User: The target is [ribosomal protein bS18]-alanine N-acetyltransferase from Lachnospiraceae: MFFRYMEVRDVEEIWEMDQALFGSMAYSRQDFLRAVEGKYDRAIVLAEEEEILGYAILRVLGVEGELESIAVKKKHQGKGFGKQLLREILSIGDREAIQKIFLEVRESNSPARVIYEREGFRAFSKRKAYYRDPEEDAILMERTIQ

The starting design is a 78-residue minibinder: QLPRKAAEINPEQMKKLRELAKKRIRERFPELVGEVDGIFEEAGNNPYKAFFMLKSLARKALPRDEATDFITSIFLEV

The two are predicted to dock like this:
């Protein structure tokens, strides 16, 4: 089991995983292609042999970034892989001297919010009715590196 | 290009950015314009925070790439 950068050949599997996890909130196939080929995106996968277990995408904006997405295949959830993906994408940000990272998360997603807080994220705002299926507010969080 | 931290945006430029964002969002997504002032109040003089929050707002009506492109076009005009 290892981390590597996302490649064009991964996009179909990642897109199918994202649709299964997020339905109407899933990214498009073109969003993933742009994440692989765009100079501002850092897209990684957690892979084992021929299988993609999960992925993360960080978009870099000067010395700040946005955690665009982080996801683990449904059958592999609950094994700490999401936390490992988070730590890896944050380490990439640290190596590139990123000073602040933003993200959105469902208000009800307490497990994810606890993990983000442990990694130094703090909530700073809320977006009403941001998510659908079901409709839900988003919590906006930021992490500053000192 | 996206705005750089602090060195390229002063309070007057942030005010121009706020007015342009309201204009462009009102023209295309009038239902969203009511949230723009609150976003700039929260972001203060941080153009990256304003960009992130405006993109998050635009995602209510646009796919990821289109939301990014729409908000980027606003920032590039200032």
């Amino acid at each position: 089991m290892f981390f590597r950068y996302m490649e064009v050949r991964d996009v179909e599997e990642i897109w199918e995983m994202d649709q299964a996890l997020f339905g109407s909130m899933a990214y498009s196939r073109q969003d993933f292609l742009r994440a692989v080929e765009g100079k501002y995106d850092r897209a990684i996968v957690l892979a084992e042999e021929e299988e993609i277990l999960g992925y993360a995408i960080l978009r870099v904006l000067g010395v700040e970034g946005e955690l665009e997405s982080i996801a683990v295949k449904k059958k592999h959830q609950g094994k700490g892989f999401g936390k490992q993906l988070l730590r890896e994408i944050l380490s990439i940000g640290d190596r590139e001297a990123i000073q602040k990272i933003f993200l959105e998360v469902r208000e009800s997603n307490s497990p994810a919010r606890v993990i983000y807080e442990r990694e130094g994220f703090r909530a700073f705002s809320k977006r009403k009715a941001y998510y659908r299926d079901p409709e839900e507010d988003a919590i906006l969080m930021e992490r500053t590196i000192q | 290009q996206l705005p750089r931290k602090a060195a390229e945006i002063n309070p007057e430029q942030m005010k121009k950015l706020r007015e342009l964002a309201k204009k462009r969002i009102r023209e295309r997504f009038p239902e969203l314009v009511g949230e723009v002032d609150g976003i700039f109040e929260e972001a203060g003089n941080n153009p990256y925070k304003a960009f992130f929050m405006l993109k998050s707002l635009a995602r209510k009506a646009l796919p990821r790439d289109e939301a990014t492109d729409f908000i980027t076009s606003i920032f590039l005009e200032v």

Where do they meet?

Model: All structures and outcomes here are computed, not measured. The binder's fourth helix lies across the target's strands. Binder Phe52 and Met53 cover a hydrophobic patch formed by target Phe102, Phe124 and Leu140, while Lys49 and Lys55 pair with target glutamates. Binder Tyr48 and Phe51 rest against a target loop at Leu61, and the third and fifth helices add flanking contacts.

User: Is the first trial, F51L with R59M, bad news for binding?

Model: Yes, the prediction is worse than for the start. In the fourth helix, Phe51 leans on target Leu61 and binder Arg59 on target Tyr130. Both replacements are smaller and may cover those residues less well, but the variant has no reliable pose, and neither edit can be blamed alone.

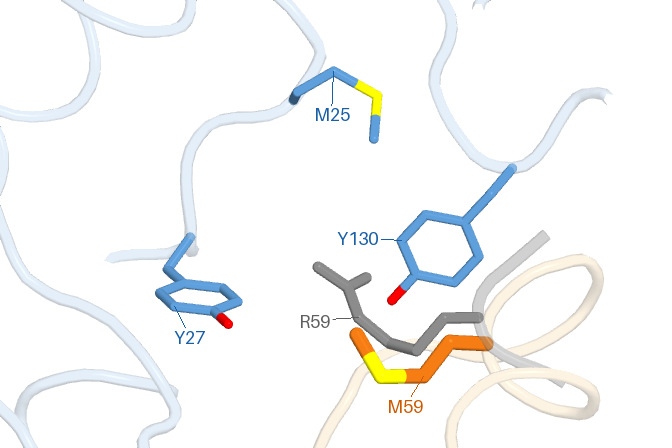
R59M near target Met25, Tyr27 and Tyr130, with the old side chain gray, the new one orange and target residues blue. In every panel, a dashed line is a polar contact in that particular model; the text counts only contacts that most of the models share.

User: Is M53R deleterious to binding?

Model: Yes, it is predicted to be deleterious. Binder Met53 lies against target Phe124 and Leu140. Arginine's placement is uncertain, but burying a charge against that greasy surface is probably costly.

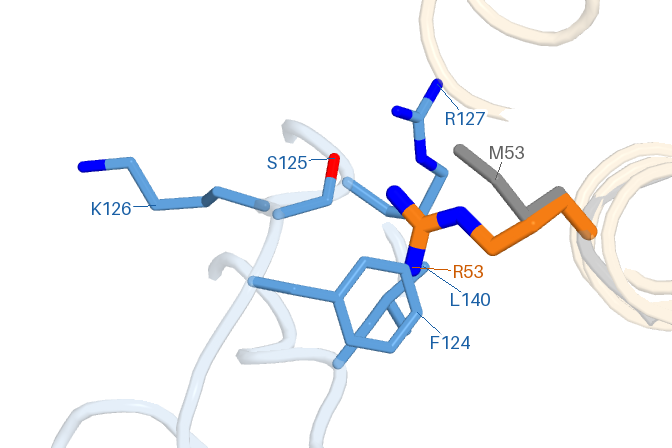
M53R laid onto the earlier pose, near target Phe124, Arg127 and Leu140.

User: Characterise the effect of D65G.

Model: Neutral: predicted binding is about the same, so the start remains the running best. Asp65, in the fifth helix, forms a salt bridge with target Arg34 but sits near the like charge of target Asp31. Glycine removes an attraction and a repulsion, which may cancel, though no dependable pose confirms this.

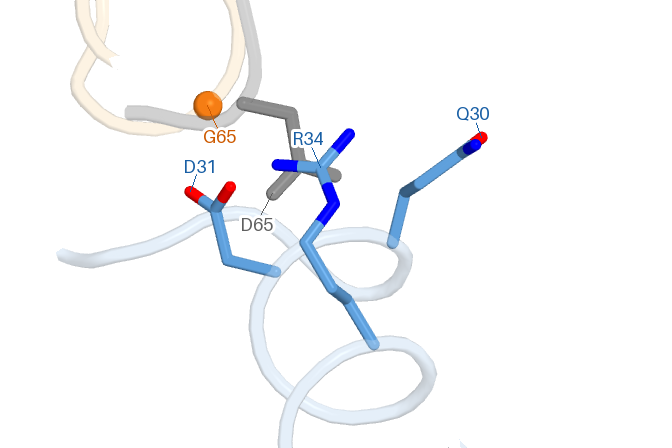
D65G beside target Gln30, Asp31 and Arg34.

User: True or false: F52V with R64A would boost affinity.

Model: False; predicted affinity goes down. Binder Phe52 spreads over the central hydrophobic patch, while Arg64, in the fifth helix, touches target Tyr27 and Asp31 and pairs with Asp41 and Glu68. The variant cannot be placed with confidence. Valine presumably leaves a gap and alanine cannot form salt bridges, but their separate costs are unknown.

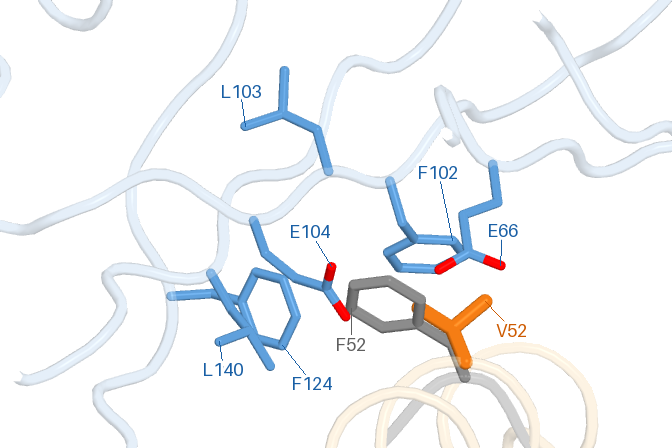
F52V among target Phe102, Phe124 and Leu140.

User: Is R4H bad news for the binder?

Model: No, it is predicted to be neither good nor bad, and it is not kept. Arg4, in the first helix, only grazes target Gly62, and histidine makes no lasting contact. Binder Pro3 gains contact with target Leu61, while Arg64 loses its packing against target Glu68. Position 4 seems to contribute little.

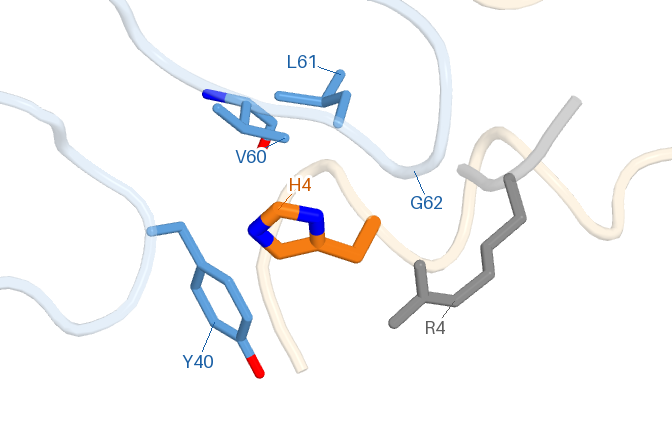
R4H near target Tyr40, Leu61 and Gly62, with the old binder laid onto the new pose.

User: Is E42R with R59Q deleterious?

Model: Yes, the pair is deleterious in the predictions. Glu42, in the third helix, rests on target Phe124, and binder Arg59 on target Tyr130. One edit reverses a charge and the other shortens a side chain beside an aromatic ring. Without a trustworthy pose, either could be responsible.

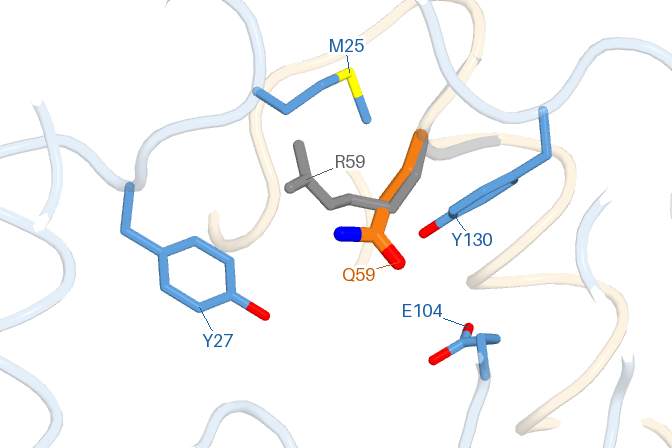
R59Q laid onto the earlier pose, near target Tyr27, Glu104 and Tyr130.

User: How would you characterise R4N with K49V?

Model: Unfavourable: modelled binding suffers, and no clear pose emerges. Binder Lys49 runs along target Phe102 and Phe124 and ends in a salt bridge with Glu142. Valine has neither that reach nor the charge. Since the peripheral position 4 tolerates histidine, K49V is the likelier cause, though this trial does not isolate it.

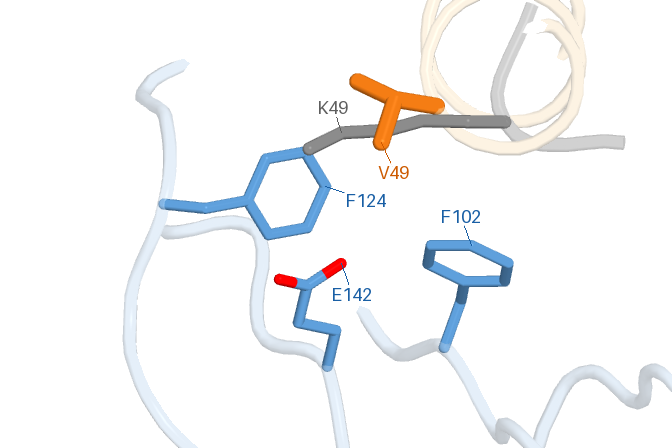
K49V beside target Phe102, Phe124 and Glu142.

User: True or false: M53Y with R59I would raise affinity.

Model: False; computed affinity falls. A rigid tyrosine may fit target Phe124 and Leu140 less well than flexible methionine, and isoleucine may fall short of target Tyr130. Both ideas are inferences, because the edits come together and the new geometry is unresolved.

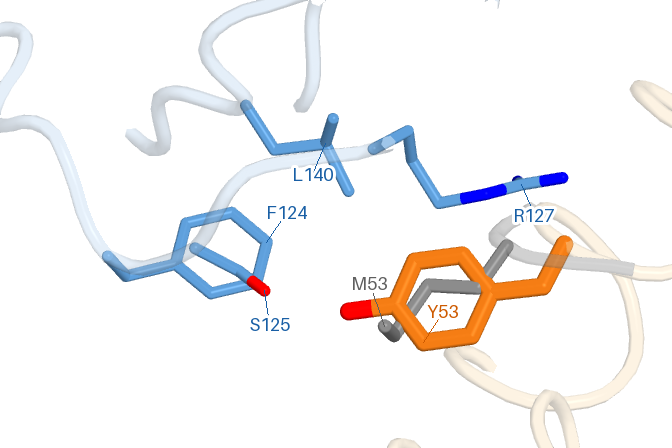
M53Y near target Phe124, Arg127 and Leu140.

User: Is K49A alone bad news?

Model: Yes, it is expected to weaken binding, so the start is still the running best. The pose is uncertain, but alanine is too short to match lysine's packing on target Phe102 and Phe124 and cannot pair with Glu142. Lysine probably suits this spot by offering both a hydrocarbon stem and a charged tip.

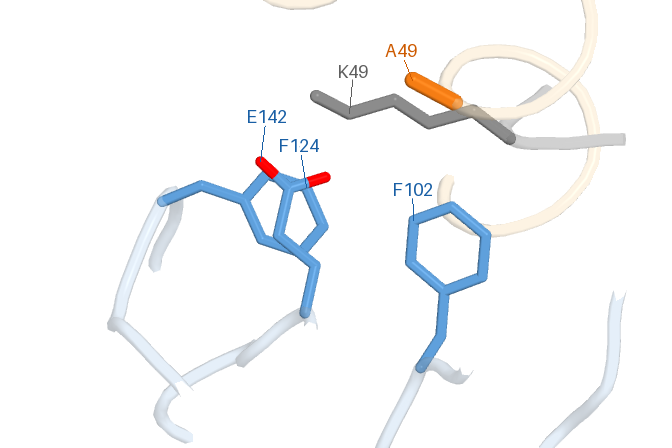
K49A beside target Phe102, Phe124 and Glu142.

User: Is K60M deleterious to binding?

Model: No; it is predicted to be highly advantageous, and it becomes the running best. Lys60, in the fourth helix, hydrogen-bonds to the backbone of target Lys128, whereas methionine lies against target Arg127. A neutral side chain plausibly suits this positively charged stretch better. Elsewhere, binder Pro3 meets target Leu61, and Arg64 gains a salt bridge with target Asp31 while losing its packing on Glu68.

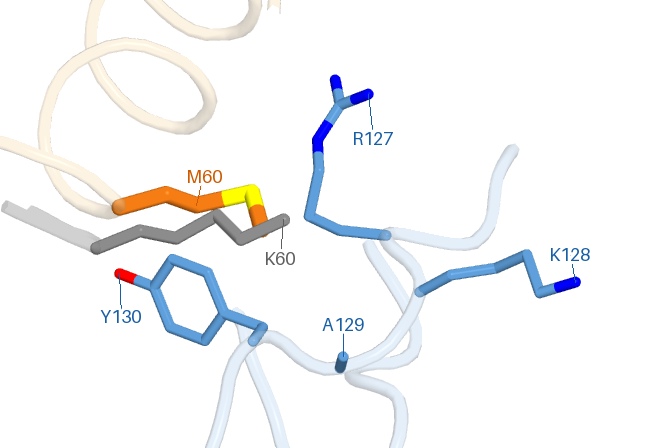
K60M near target Arg127, Lys128 and Tyr130.

User: Characterise the effect of adding Q1V and N46L.

Model: Strongly unfavourable: predicted binding suffers greatly. In the running best, Gln1 at the binder's tip hydrogen-bonds to target Tyr40, and Asn46, in a binder loop, brushes target Glu64 and Lys100. Neither new side chain can form hydrogen bonds, which may matter, but there is no reliable pose to inspect.

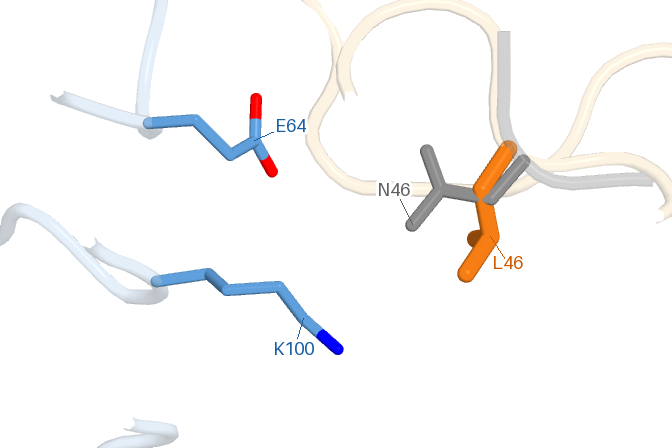
N46L beside target Glu64 and Lys100.

User: True or false: N46L alone would boost affinity.

Model: False; predicted affinity goes down, though less than with the pair, suggesting that Q1V adds harm of its own. Leucine makes no stable contact where asparagine skims target Glu64 and Lys100, charged neighbours that probably prefer a polar partner. Binder Pro3 and Phe51 also lose target Leu61, although Tyr48 gains target Phe102 and Lys55 pairs with target Glu68.

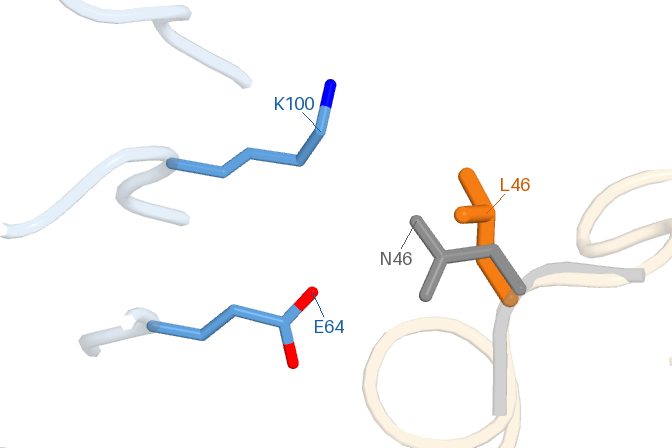
N46L with target Glu64 and Lys100.

User: Is S56L with D65G bad news?

Model: No, it is very good news in the predictions, and both edits join K60M in the running best. Ser56, in the fourth helix, hydrogen-bonds to target Glu104; leucine instead nestles against Glu104, Tyr130 and Leu140, extending the hydrophobic contact. Gly65 gives up the bridge to target Arg34 and only skims Asp31. Since D65G alone is neutral on the starting design, leucine probably supplies most of the gain.

Elsewhere, binder Pro3 reaches target Tyr40 and Lys55 pairs with target Glu68, while Phe52 loses target Glu104 and Arg64 its bridge to target Asp31.

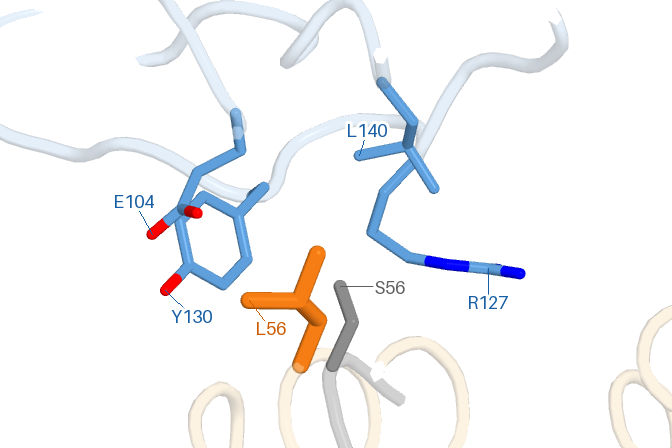
S56L among target Glu104, Tyr130 and Leu140.

User: Is F52A deleterious?

Model: Yes, it is predicted to be severely deleterious. The ring of binder Phe52 touches target Glu66, Phe102, Leu103, Phe124 and Leu140. With alanine there is no convincing pose, presumably because a methyl group leaves the centre of the interface hollow.

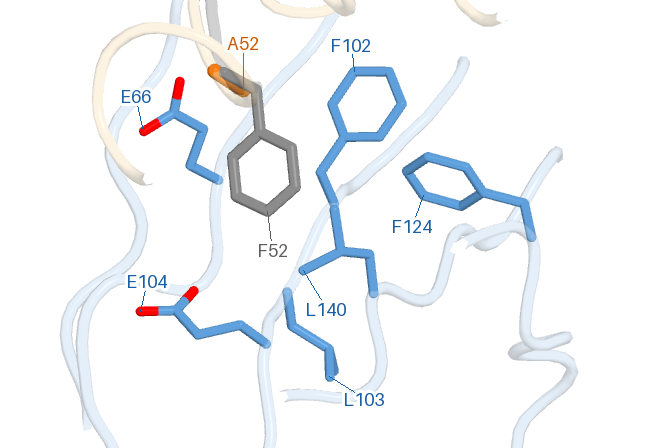
F52A laid onto the earlier pose, among target Phe102, Phe124 and Leu140.

User: Characterise the effect of A6L with E42I.

Model: Favourable: modelled binding improves, and both edits are carried forward. Ala6, in the first helix, has no persistent contact, but leucine reaches target Leu61. Ile42 rests on target Phe124 as glutamate does, now offering the ring a nonpolar partner. Binder Tyr48 also gains target Val63. Either edit, or both, could account for the improvement.

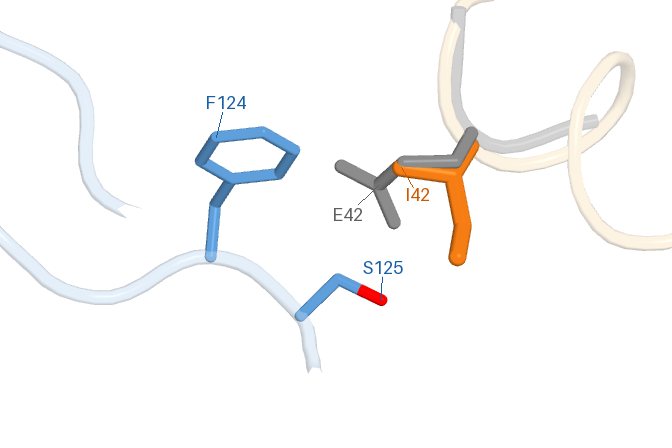
E42I beside target Phe124 and Ser125.

User: True or false: K49W with F52M would boost affinity.

Model: False; predicted affinity drops sharply, and the binder has no well-defined placement. Tryptophan is bulky and cannot replace Lys49's salt bridge to target Glu142, while methionine lacks the flat ring that Phe52 lays on the central patch. Their shares are unknown, but hydrophobicity alone appears insufficient here.

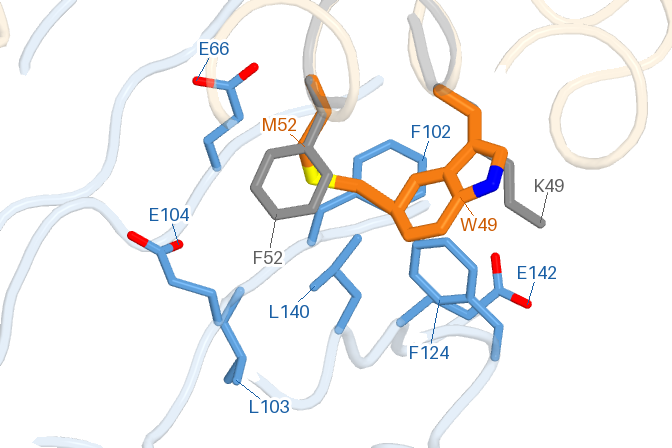
K49W and F52M laid onto the earlier pose, near target Phe102, Phe124, Leu140 and Glu142.

User: Which design is best overall?

Model: The one carrying A6L, E42I, S56L, K60M and D65G, which has a confidently modelled interface and is predicted to bind far better than the start: QLPRKLAEINPEQMKKLRELAKKRIRERFPELVGEVDGIFEIAGNNPYKAFFMLKLLARMALPRGEATDFITSIFLEV

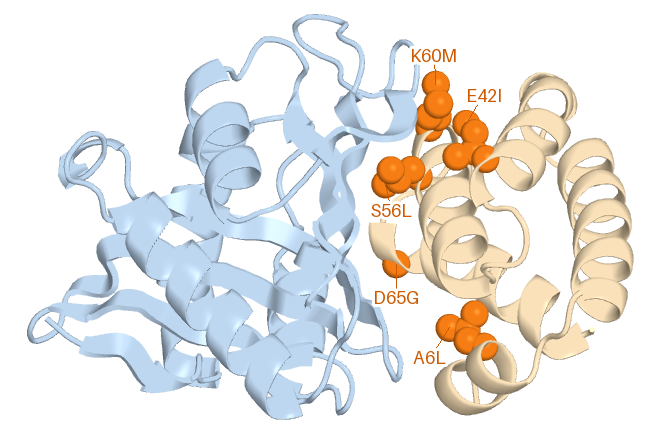
The final complex, with the target pale blue, the binder pale orange and side chains that differ from the start as orange spheres.

User: What does this target want from a binder?

Model: The predictions favor a helix covering target Phe102, Phe124 and Leu140, with phenylalanine at binder position 52, flexible methionine at 53 and a lysine at 49 that reaches target Glu142. Around that core, they favor methionine at 60 against target Arg127, probably leucine at 56 near target Tyr130 and, as a pair, Leu6 and Ile42 against target Leu61 and Phe124.

They also favor keeping polar Asn46, which hydrogen-bonds to target Glu64 in the final design. Binder Gln1, Arg59 and Arg64 seem worth retaining, though that evidence comes from paired edits. The changes to avoid are shrinking position 49 or 52, putting arginine's charge at 53 and placing a greasy side chain at 46.